The binder covered a patch on a DUF2493 domain-containing protein from Alphaproteobacteria, where a short strand, parts of two helices and several loops present aromatic rings and prolines among charged side chains. The starting design was a 78-residue minibinder that laid two helices across this surface. Structures and outcomes were all computed rather than measured, with each change in binding reflecting a model's assessment of the variant's interface.

Target sequence: MTDNQTGSAGVTVGNGCVAFRLLVCGGRAYSDERAMAWELSRWAMRHDGLEIITGYDPDNVRFQGADQLAHEWALAHGIPAFPFPAPWRLKGNYAGPFRNQRMLDFGKPHGVVAFPGGRGTADMCTRAEKAGIKPIRIPTPPEAV

Starting binder sequence: MSFEEYLEEIEEQIQSSQKSFLRRLSKLIKEAKVSGDKKVKRDIRRLVKAFRKTMRAYARRFEELEEEHEREKKRKRR

Predicted starting complex, target first:
């Protein structure tokens, strides 16, 4: 993974490290908080300048699965969190893919981690690959429920 | 996407981040008033740290987009 080089002289964070933007995606039903925290803590250990990008929607009161778990993990650890809500009212069925592309085009992640999910997660992974970022896929536990 | 569209995107992203921060902060403040728990106060400090860093990151993204826009303008003048 390459660092963000745009404006690199001014890219350093407060401790002299370079920002590393990790896009986290996964299913709306993904609820394994411990697995999420363990994975993201590993990334934080590798990258002092870790920043988290998700599709979290702060207006949605329902549980949002991986997006919510990752977003809340970042806030709880003093880590920047960039939410990209999908414009369901304006885009309908296209809202998810539209938001996924915005996360790449505007979020400009250096890495992508995909937790177990459905078609929206698969769409995100396909878009990441087209953008030159190979997603790291977290396997579904063998005891599927 | 035009430069103006990118500016609108930054505004929308900042609004979403602020809403997320304020909702979380309000919950933690209520917990701290009731419990006086040192853990809750530390959680509030971490939340504020995350928000401050997020706002600094948005400022840098604006600078990056502005630099890209200026480079694109110079290429078109060739």
């Amino acid at each position: 993974m390459t660092d963000n080089q745009t404006g690199s002289a001014g890219v350093t964070v407060g401790n002299g490290c370079v920002a590393f933007r990790l896009l986290v995606c996964g299913g709306r039903a993904y609820s394994d908080e411990r697995a999420m925290a363990w994975e993201l803590s590993r990334w934080a250990m590798r990258h002092d300048g870790l920043e988290i990008i998700t599709g979290y929607d702060p207006d949605n009161v329902r549980f949002q699965g991986a997006d919510q778990l990752a977003h809340e993990w970042a806030l709880a650890h003093g880590i920047p969190a960039f939410p990209f809500p999908a414009p369901w009212r304006l885009k309908g069925n296209y809202a998810g893919p539209f938001r996924n592309q915005r996360m790449l085009d505007f979020g400009k992640p250096h890495g992508v981690v995909a937790f177990p999910g459905g078609r929206g997660t698969a769409d995100m992974c396909t878009r990441a690959e087209k953008a030159g970022i190979k997603p790291i896929r977290i396997p579904t536990p063998p005891e599927a429920v | 996407m035009s430069f103006e569209e990118y500016l609108e995107e930054i505004e929308e992203q900042i609004q979403s981040s602020q809403k997320s921060f304020l909702r979380r902060l309000s919950k933690l403040i209520k917990e701290a008033k009731v419990s006086g728990d040192k853990k809750v106060k530390r959680d509030i400090r971490r939340l504020v740290k995350a928000f401050r860093k997020t706002m600094r990151a948005y400022a840098r993204r604006f600078e990056e987009l502005e630099e890209e826009h200026e480079r694109e303008k110079k290429r078109k003048r060739r």

The binder's first helix ran from the target's Arg102 and Phe106, past Phe84 and Pro85, to His71 and the loop bearing Pro58. Its second helix followed the target from Leu75 to Phe82. In each trial, a script applied swaps to the working design, the best binder so far, and the variant was compared with it.

The first trial combined E9L, Q13I and R23K in the first helix and was predicted to diminish binding. Leu9 lay against the target's Arg102 but could not form the salt bridge that Glu9 had made. Ile13 kept the glutamine's contact with target Phe84 but left Phe106, while Lys23 preserved a hydrogen bond to the backbone of target Pro58. The binder's Arg61 also withdrew from Phe82 and Gly107, so no single cause stood out.

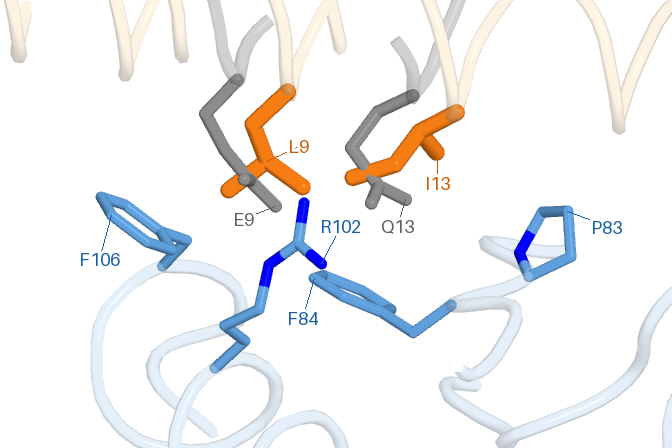
Q13I and E9L beside target Phe84, Arg102 and Phe106, with old side chains in gray, new ones in orange and target residues in blue. Here and below, any dashes link polar atoms that lie close in one sampled model; the text follows the consensus of the predictions, so the two can differ.

S16I, L47K and T54Y, in trial 2, were predicted to diminish binding sharply. The model could not place this variant reliably, leaving its contacts unknown. Previously, Ser16 had touched target Pro58 and Pro85, Leu47 had met Leu75, and Thr54 had hydrogen-bonded to the Ala81 backbone between Pro80 and Phe82. A bulky ring in that close fit, or a charge beside Leu75, may have been hard to accommodate.

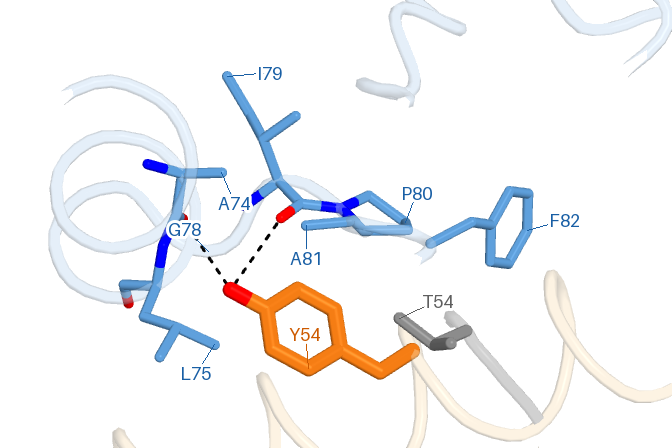
T54Y beside target Pro80, Ala81 and Phe82.

Trial 3 introduced E9R and E12D, which were predicted to leave binding about the same. Arg9 replaced the salt bridge with a like charge near target Arg102, yet lay against both that residue and Phe106. Asp12 lost an already marginal contact with Arg102. The salt bridge therefore seemed dispensable, at least with a long, polar replacement. Neither swap was kept.

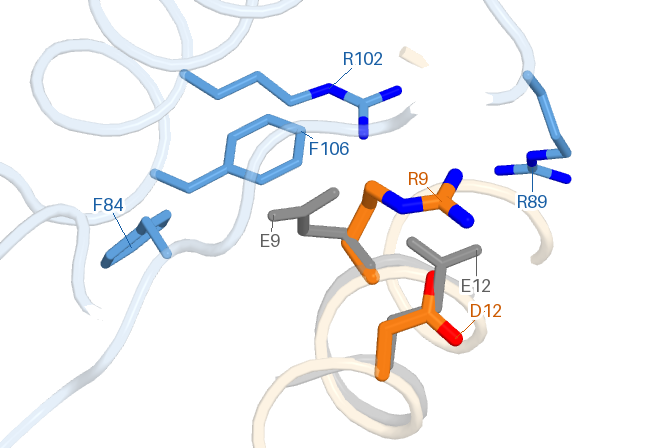
E9R and E12D near target Arg102 and Phe106.

In trial 4, S16N and R46I were predicted to boost binding. Asn16, in the first helix, stayed on target Pro85 but left Pro58. In the second helix, Arg46 had touched target Ala76, whereas Ile46 met both Ala76 and His77. A compact nonpolar side chain plausibly suited this helix end better than a flexible charged one, although the two swaps were not separated. The binder's Ser20 and Arg24 also gained contacts with Tyr56 and Leu75, respectively. Both swaps entered the working design.

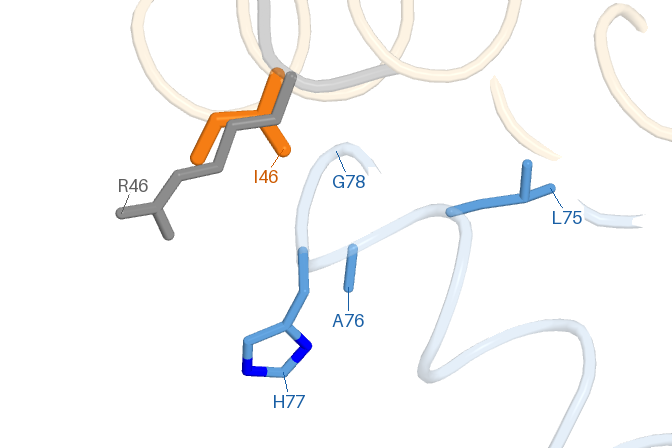
R46I beside target Ala76 and His77.

R23E, L47D and Y58L followed in trial 5, with binding predicted to diminish greatly. In the working design, Arg23 hydrogen-bonded to target Tyr56 and to the backbone of Pro58 and Asn60. Glutamate, unable to donate such bonds, only brushed this acidic loop. Asp47 largely gave up the leucine's contact with target Leu75, while Leu58 still reached Phe82. Either new carboxylate could have been costly.

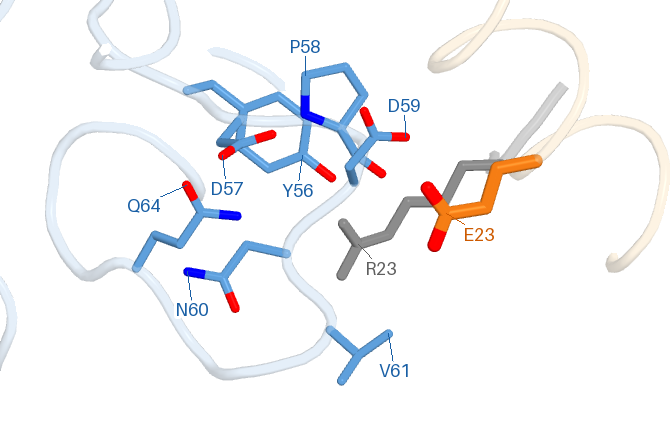
R23E at the target loop containing Tyr56, Pro58, Asp59 and Asn60.

Trial 6 applied E9L and Q13I, and the pair was predicted to diminish binding. Leu9 again exchanged the salt bridge to target Arg102 for simple packing. Ile13 touched Phe106 as well as Phe84, while the binder's Arg61 lost its bond to Gly107. Nonpolar side chains might seem natural partners for these rings, but this pair brought no benefit. Given the tolerance of Arg9, the missing salt bridge alone was an unlikely explanation.

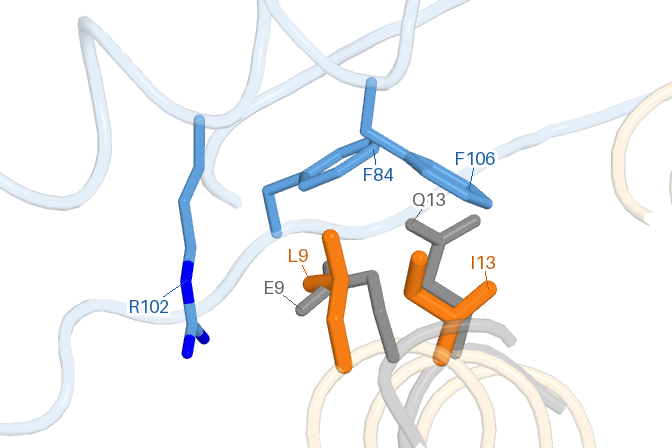
E9L and Q13I against target Phe84, Arg102 and Phe106.

For Q13I with S17Q, in trial 7, the model predicted greatly diminished binding. Residue 13 shifted from target Phe84 to Phe106. Ser17, in the first helix, had only skimmed the target strand, but the longer Gln17 reached Phe82 and Pro83 and hydrogen-bonded to the Ala81 backbone. The binder's Thr54 lost its own bond to Ala81 and its contact with Pro80, suggesting that the glutamine had displaced an existing interaction.

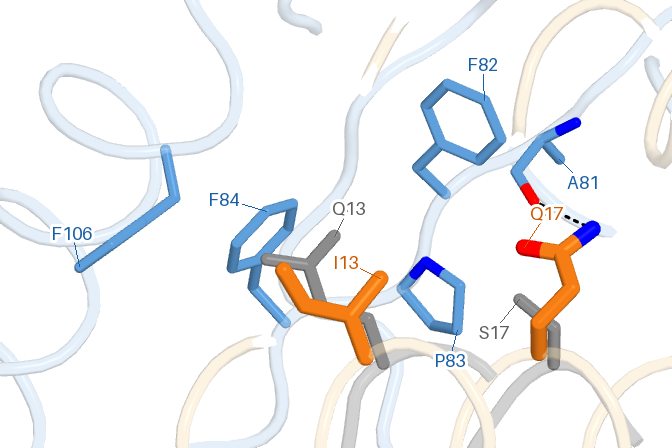
Q13I and S17Q near target Ala81, Pro83, Phe84 and Phe106.

Trial 8 brought together M1A, L47M and Y58W, which were predicted to diminish binding. Ala1, at the binder's amino terminus, still touched target Phe106, and Trp58 in the second helix rested on Phe82 as the tyrosine had. The clearest loss was at residue 47, where methionine scarcely reached target Leu75. The branched leucine may have fitted better than a flexible chain of similar hydrophobicity.

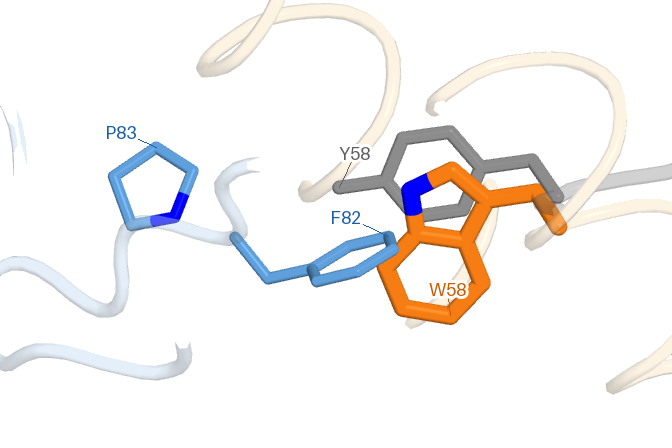
Y58W beside target Phe82 and Pro83.

The swaps of trial 9, Y6K, I10L and K53R, were predicted to boost binding. In the first helix, Lys6 gave up most of the tyrosine's contact with target Phe106, and residue 10 had no lasting target contact before or after. In the second, Arg53 kept the lysine's packing on target Pro80 and added a hydrogen bond to the Gly78 backbone, which the binder's Lys49 also came to touch. A guanidinium group is well suited to exposed backbone carbonyls, making K53R a plausible but unproven source of the gain. All three swaps were carried forward.

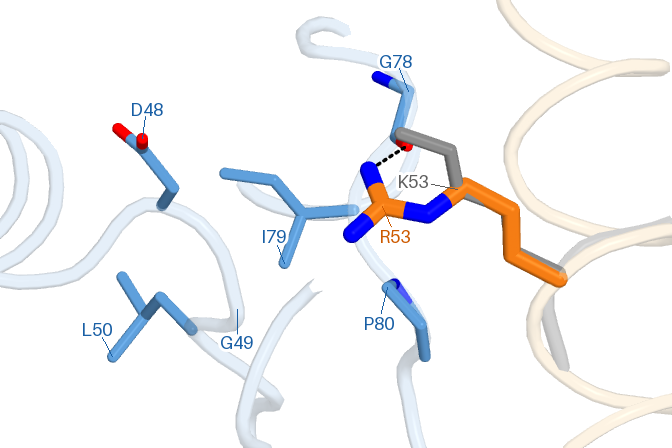
K53R beside target Gly78, Ile79 and Pro80.

Trial 10 paired S17Q with F21H and was predicted to diminish binding markedly. His21, in the first helix, touched target Leu75, whereas the phenylalanine had made no consistent target contact. Gln17 once more bonded to the Ala81 backbone, and the binder's Thr54 once more lost its hold on Ala81 and Pro80. The recurrence supported the idea that the two binder residues competed for one stretch of strand.

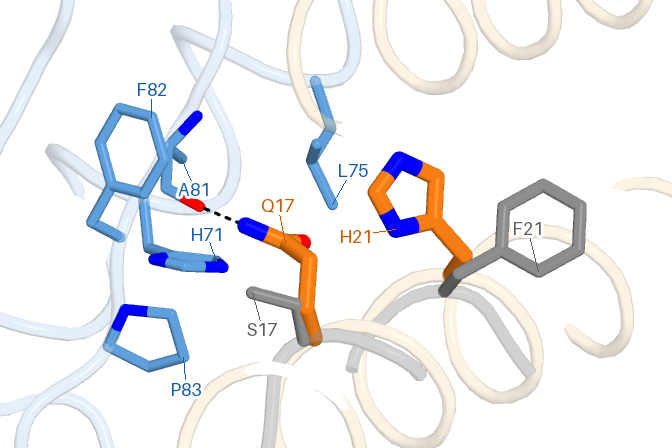
S17Q and F21H near target Leu75, Ala81 and Pro83.

With E9L, S17Q and I29V, trial 11 was predicted to diminish binding. Leu9 lacked the salt bridge to target Arg102, and residue 29, in the first helix, remained clear of the target. Gln17 only grazed the surface this time, yet the bond from binder Thr54 to target Ala81 still disappeared. The glutamine's bulk may thus have been disruptive even without a competing bond.

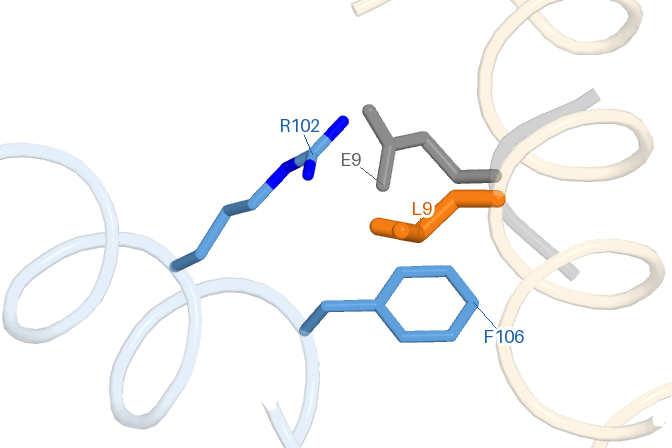
E9L beside target Arg102 and Phe106.

Diminished binding was also predicted for S17Q, R23K and K49L in trial 12. Lys23 retained only the Pro58 bond from the arginine's network on the target loop, and Leu49 in the second helix drew back from Gly78. Gln17 settled on target Pro83, and the binder's Thr54 again lost its bond to Ala81. Any of these losses could have contributed.

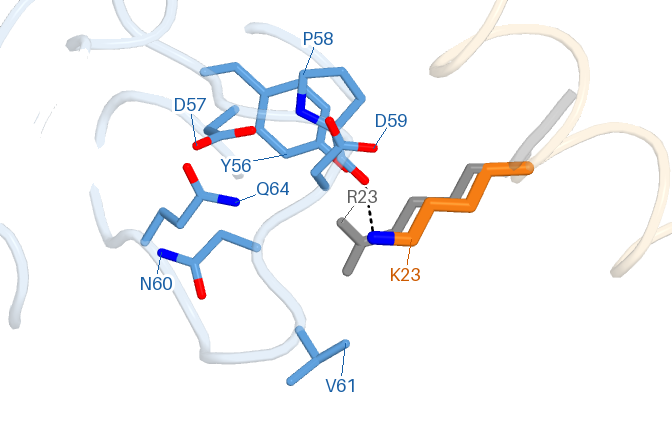
R23K beside target Tyr56, Pro58 and Asn60.

In trial 13, Q13I and A32Y were predicted to diminish binding substantially. Ile13 spread from target Phe84 onto Phe82 and Phe106, while residue 32, in the first helix, made no steady contact in either form. Elsewhere, binder Arg23 lost its bonds to Tyr56 and Asn60, and Ile46 left Ala76. The wider aromatic contact may have come with a poorer seating of the whole binder.

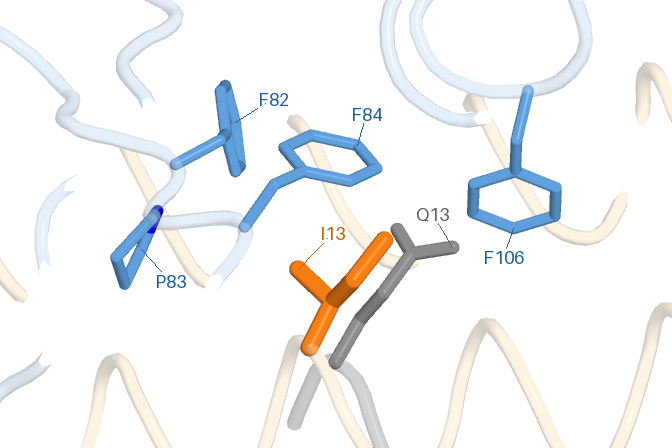
Q13I among target Phe82, Phe84 and Phe106.

S20T, I46N and A50K made up trial 14 and were predicted to diminish binding severely. No dependable bound arrangement emerged, so only the former contacts offered clues. Ser20 had hydrogen-bonded to target His71, Ile46 had covered Ala76 and His77, and Ala50 in the second helix had sat against Leu75 and Gly78. Enlarging two closely placed residues while making a nonpolar contact polar probably spoiled the fit.

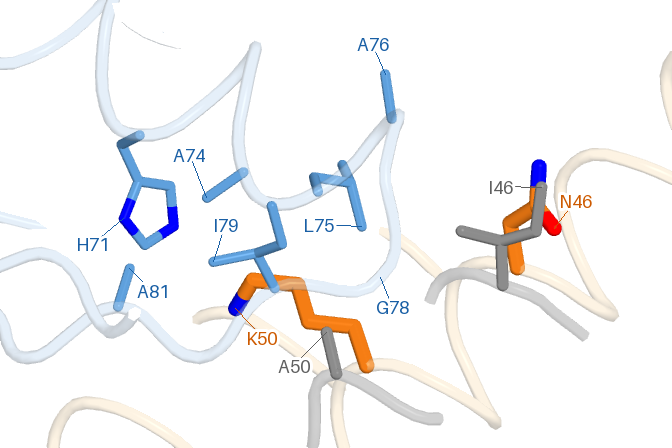
A50K and I46N near target Leu75, Ala76 and Gly78.

Trial 15 tested R23K with K39R, and binding was predicted to be essentially unchanged. Residue 39, in the second helix, stayed off the target. Lys23 kept the bond to the backbone of target Pro58 but lost those to Tyr56 and Asn60. A positively charged donor thus appeared sufficient, which pointed toward S17Q or K49L as the liability in trial 12. The working design was retained.

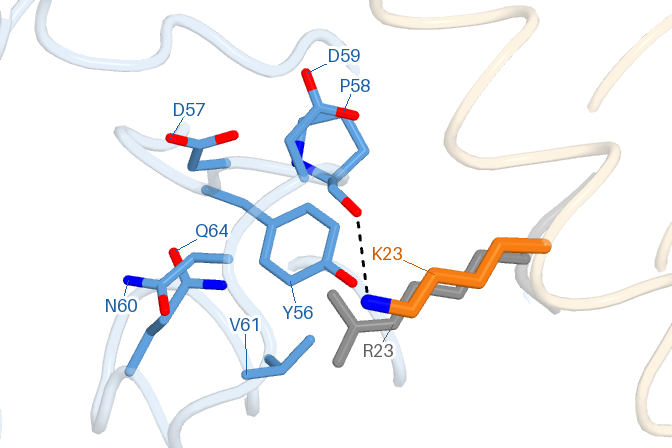
R23K at the target loop around Tyr56, Pro58 and Asn60.

K6E, A50L and Y58N, in trial 16, were predicted to diminish binding considerably. Residue 6 remained at the fringe of target Phe106, and Asn58 lost most of the tyrosine's contact with Phe82. Leu50 added Ile79 and Pro80 to the alanine's partners, but its binder neighbours Ile46, Leu47 and Lys49 lost Ala76, Leu75 and Gly78, respectively. The larger side chain may have propped the second helix away from the target.

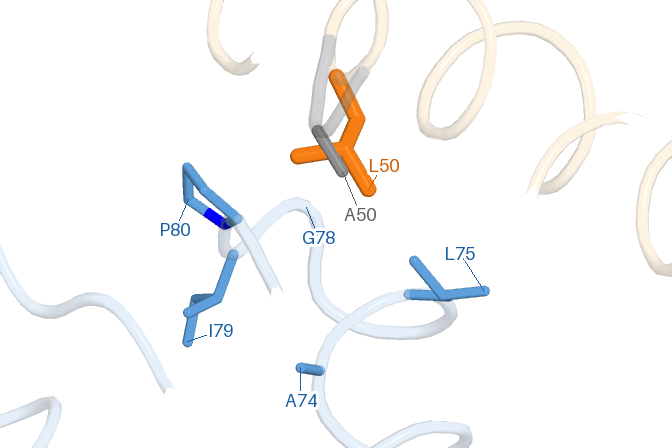
A50L against target Leu75, Gly78, Ile79 and Pro80.

Trial 17 joined Q13I to R56E and was predicted to diminish binding steeply. Ile13 added target Phe106 to the glutamine's contact with Phe84, and residue 56 in the second helix had no stable target contact with either charge. These contacts did not explain the result, although every variant containing Ile13 had fared worse than its parent.

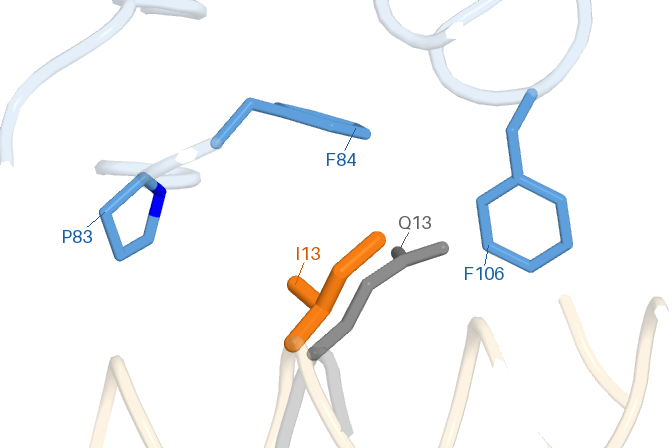
Q13I beside target Phe84 and Phe106.

For M1F, S20W and T54M, in trial 18, the prediction was strongly diminished binding. Phe1 touched target Phe106 as the methionine had. Trp20 spread over Tyr56, His71 and Leu75 but gave up the serine's hydrogen bond to His71. Met54 likewise lay along Pro80, Ala81 and Phe82 without the threonine's backbone bond. Replacing two small hydroxyl-bearing residues with bulky ones probably cost more than the added packing returned.

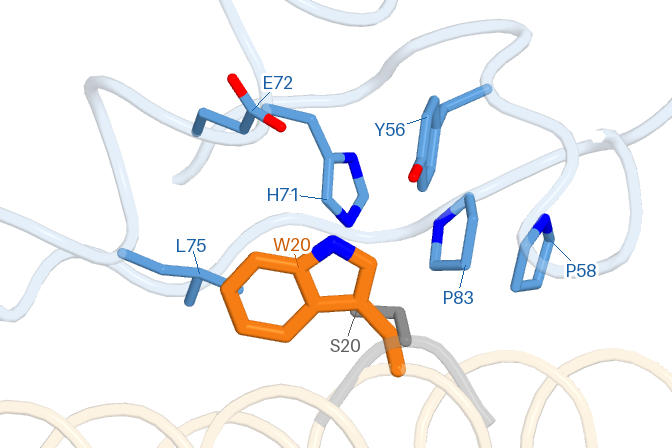
S20W among target Tyr56, His71 and Leu75.

The best design overall was that of trial 9, which carried Y6K, I10L, S16N, R46I and K53R. It was predicted to bind better than the starting design, and its interface was modelled with confidence.

Final binder sequence: MSFEEKLEELEEQIQNSQKSFLRRLSKLIKEAKVSGDKKVKRDIRILVKAFRRTMRAYARRFEELEEEHEREKKRKRR

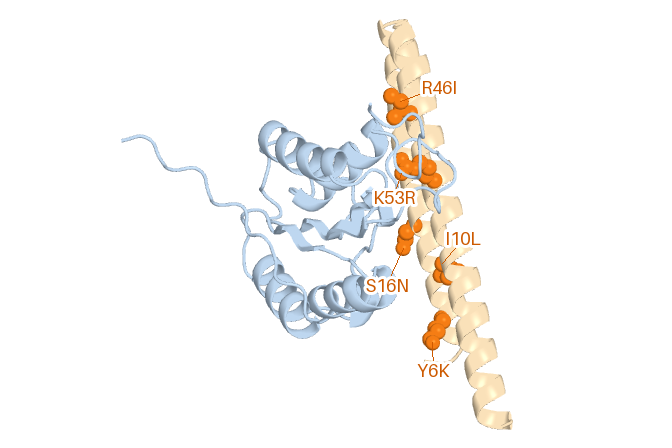
The final complex, with the target in pale blue, the binder in pale orange and side chains that differ from the start as orange spheres.

The predictions favored a binder that fitted closely along the target from Leu75 to Phe82, though swaps were always tested in groups and individual preferences remain inferences. On the second helix, this meant branched nonpolar residues at 46 and 47, against Ala76, His77 and Leu75, and a small alanine at 50. Arg53 and Thr54 supplied hydrogen bonds to the target backbone at Gly78 and Ala81, and Tyr58 rested on Phe82. On the first helix, the favored pattern was a small serine at 20 to bond with target His71, arginine or lysine at 23 for the Pro58 loop, glutamine at 13 on Phe84, and asparagine at 16 on Pro85. Position 9, beside target Arg102, accepted a long side chain of either charge.

The predictions disfavored variants with added bulk at binder positions 17, 20, 50 or 54, a charge at 47, an acid at 23, leucine at 9 or isoleucine at 13. Larger side chains often touched more of the target while neighbouring interactions fell away, so additional contact was a poor guide to predicted binding on this surface.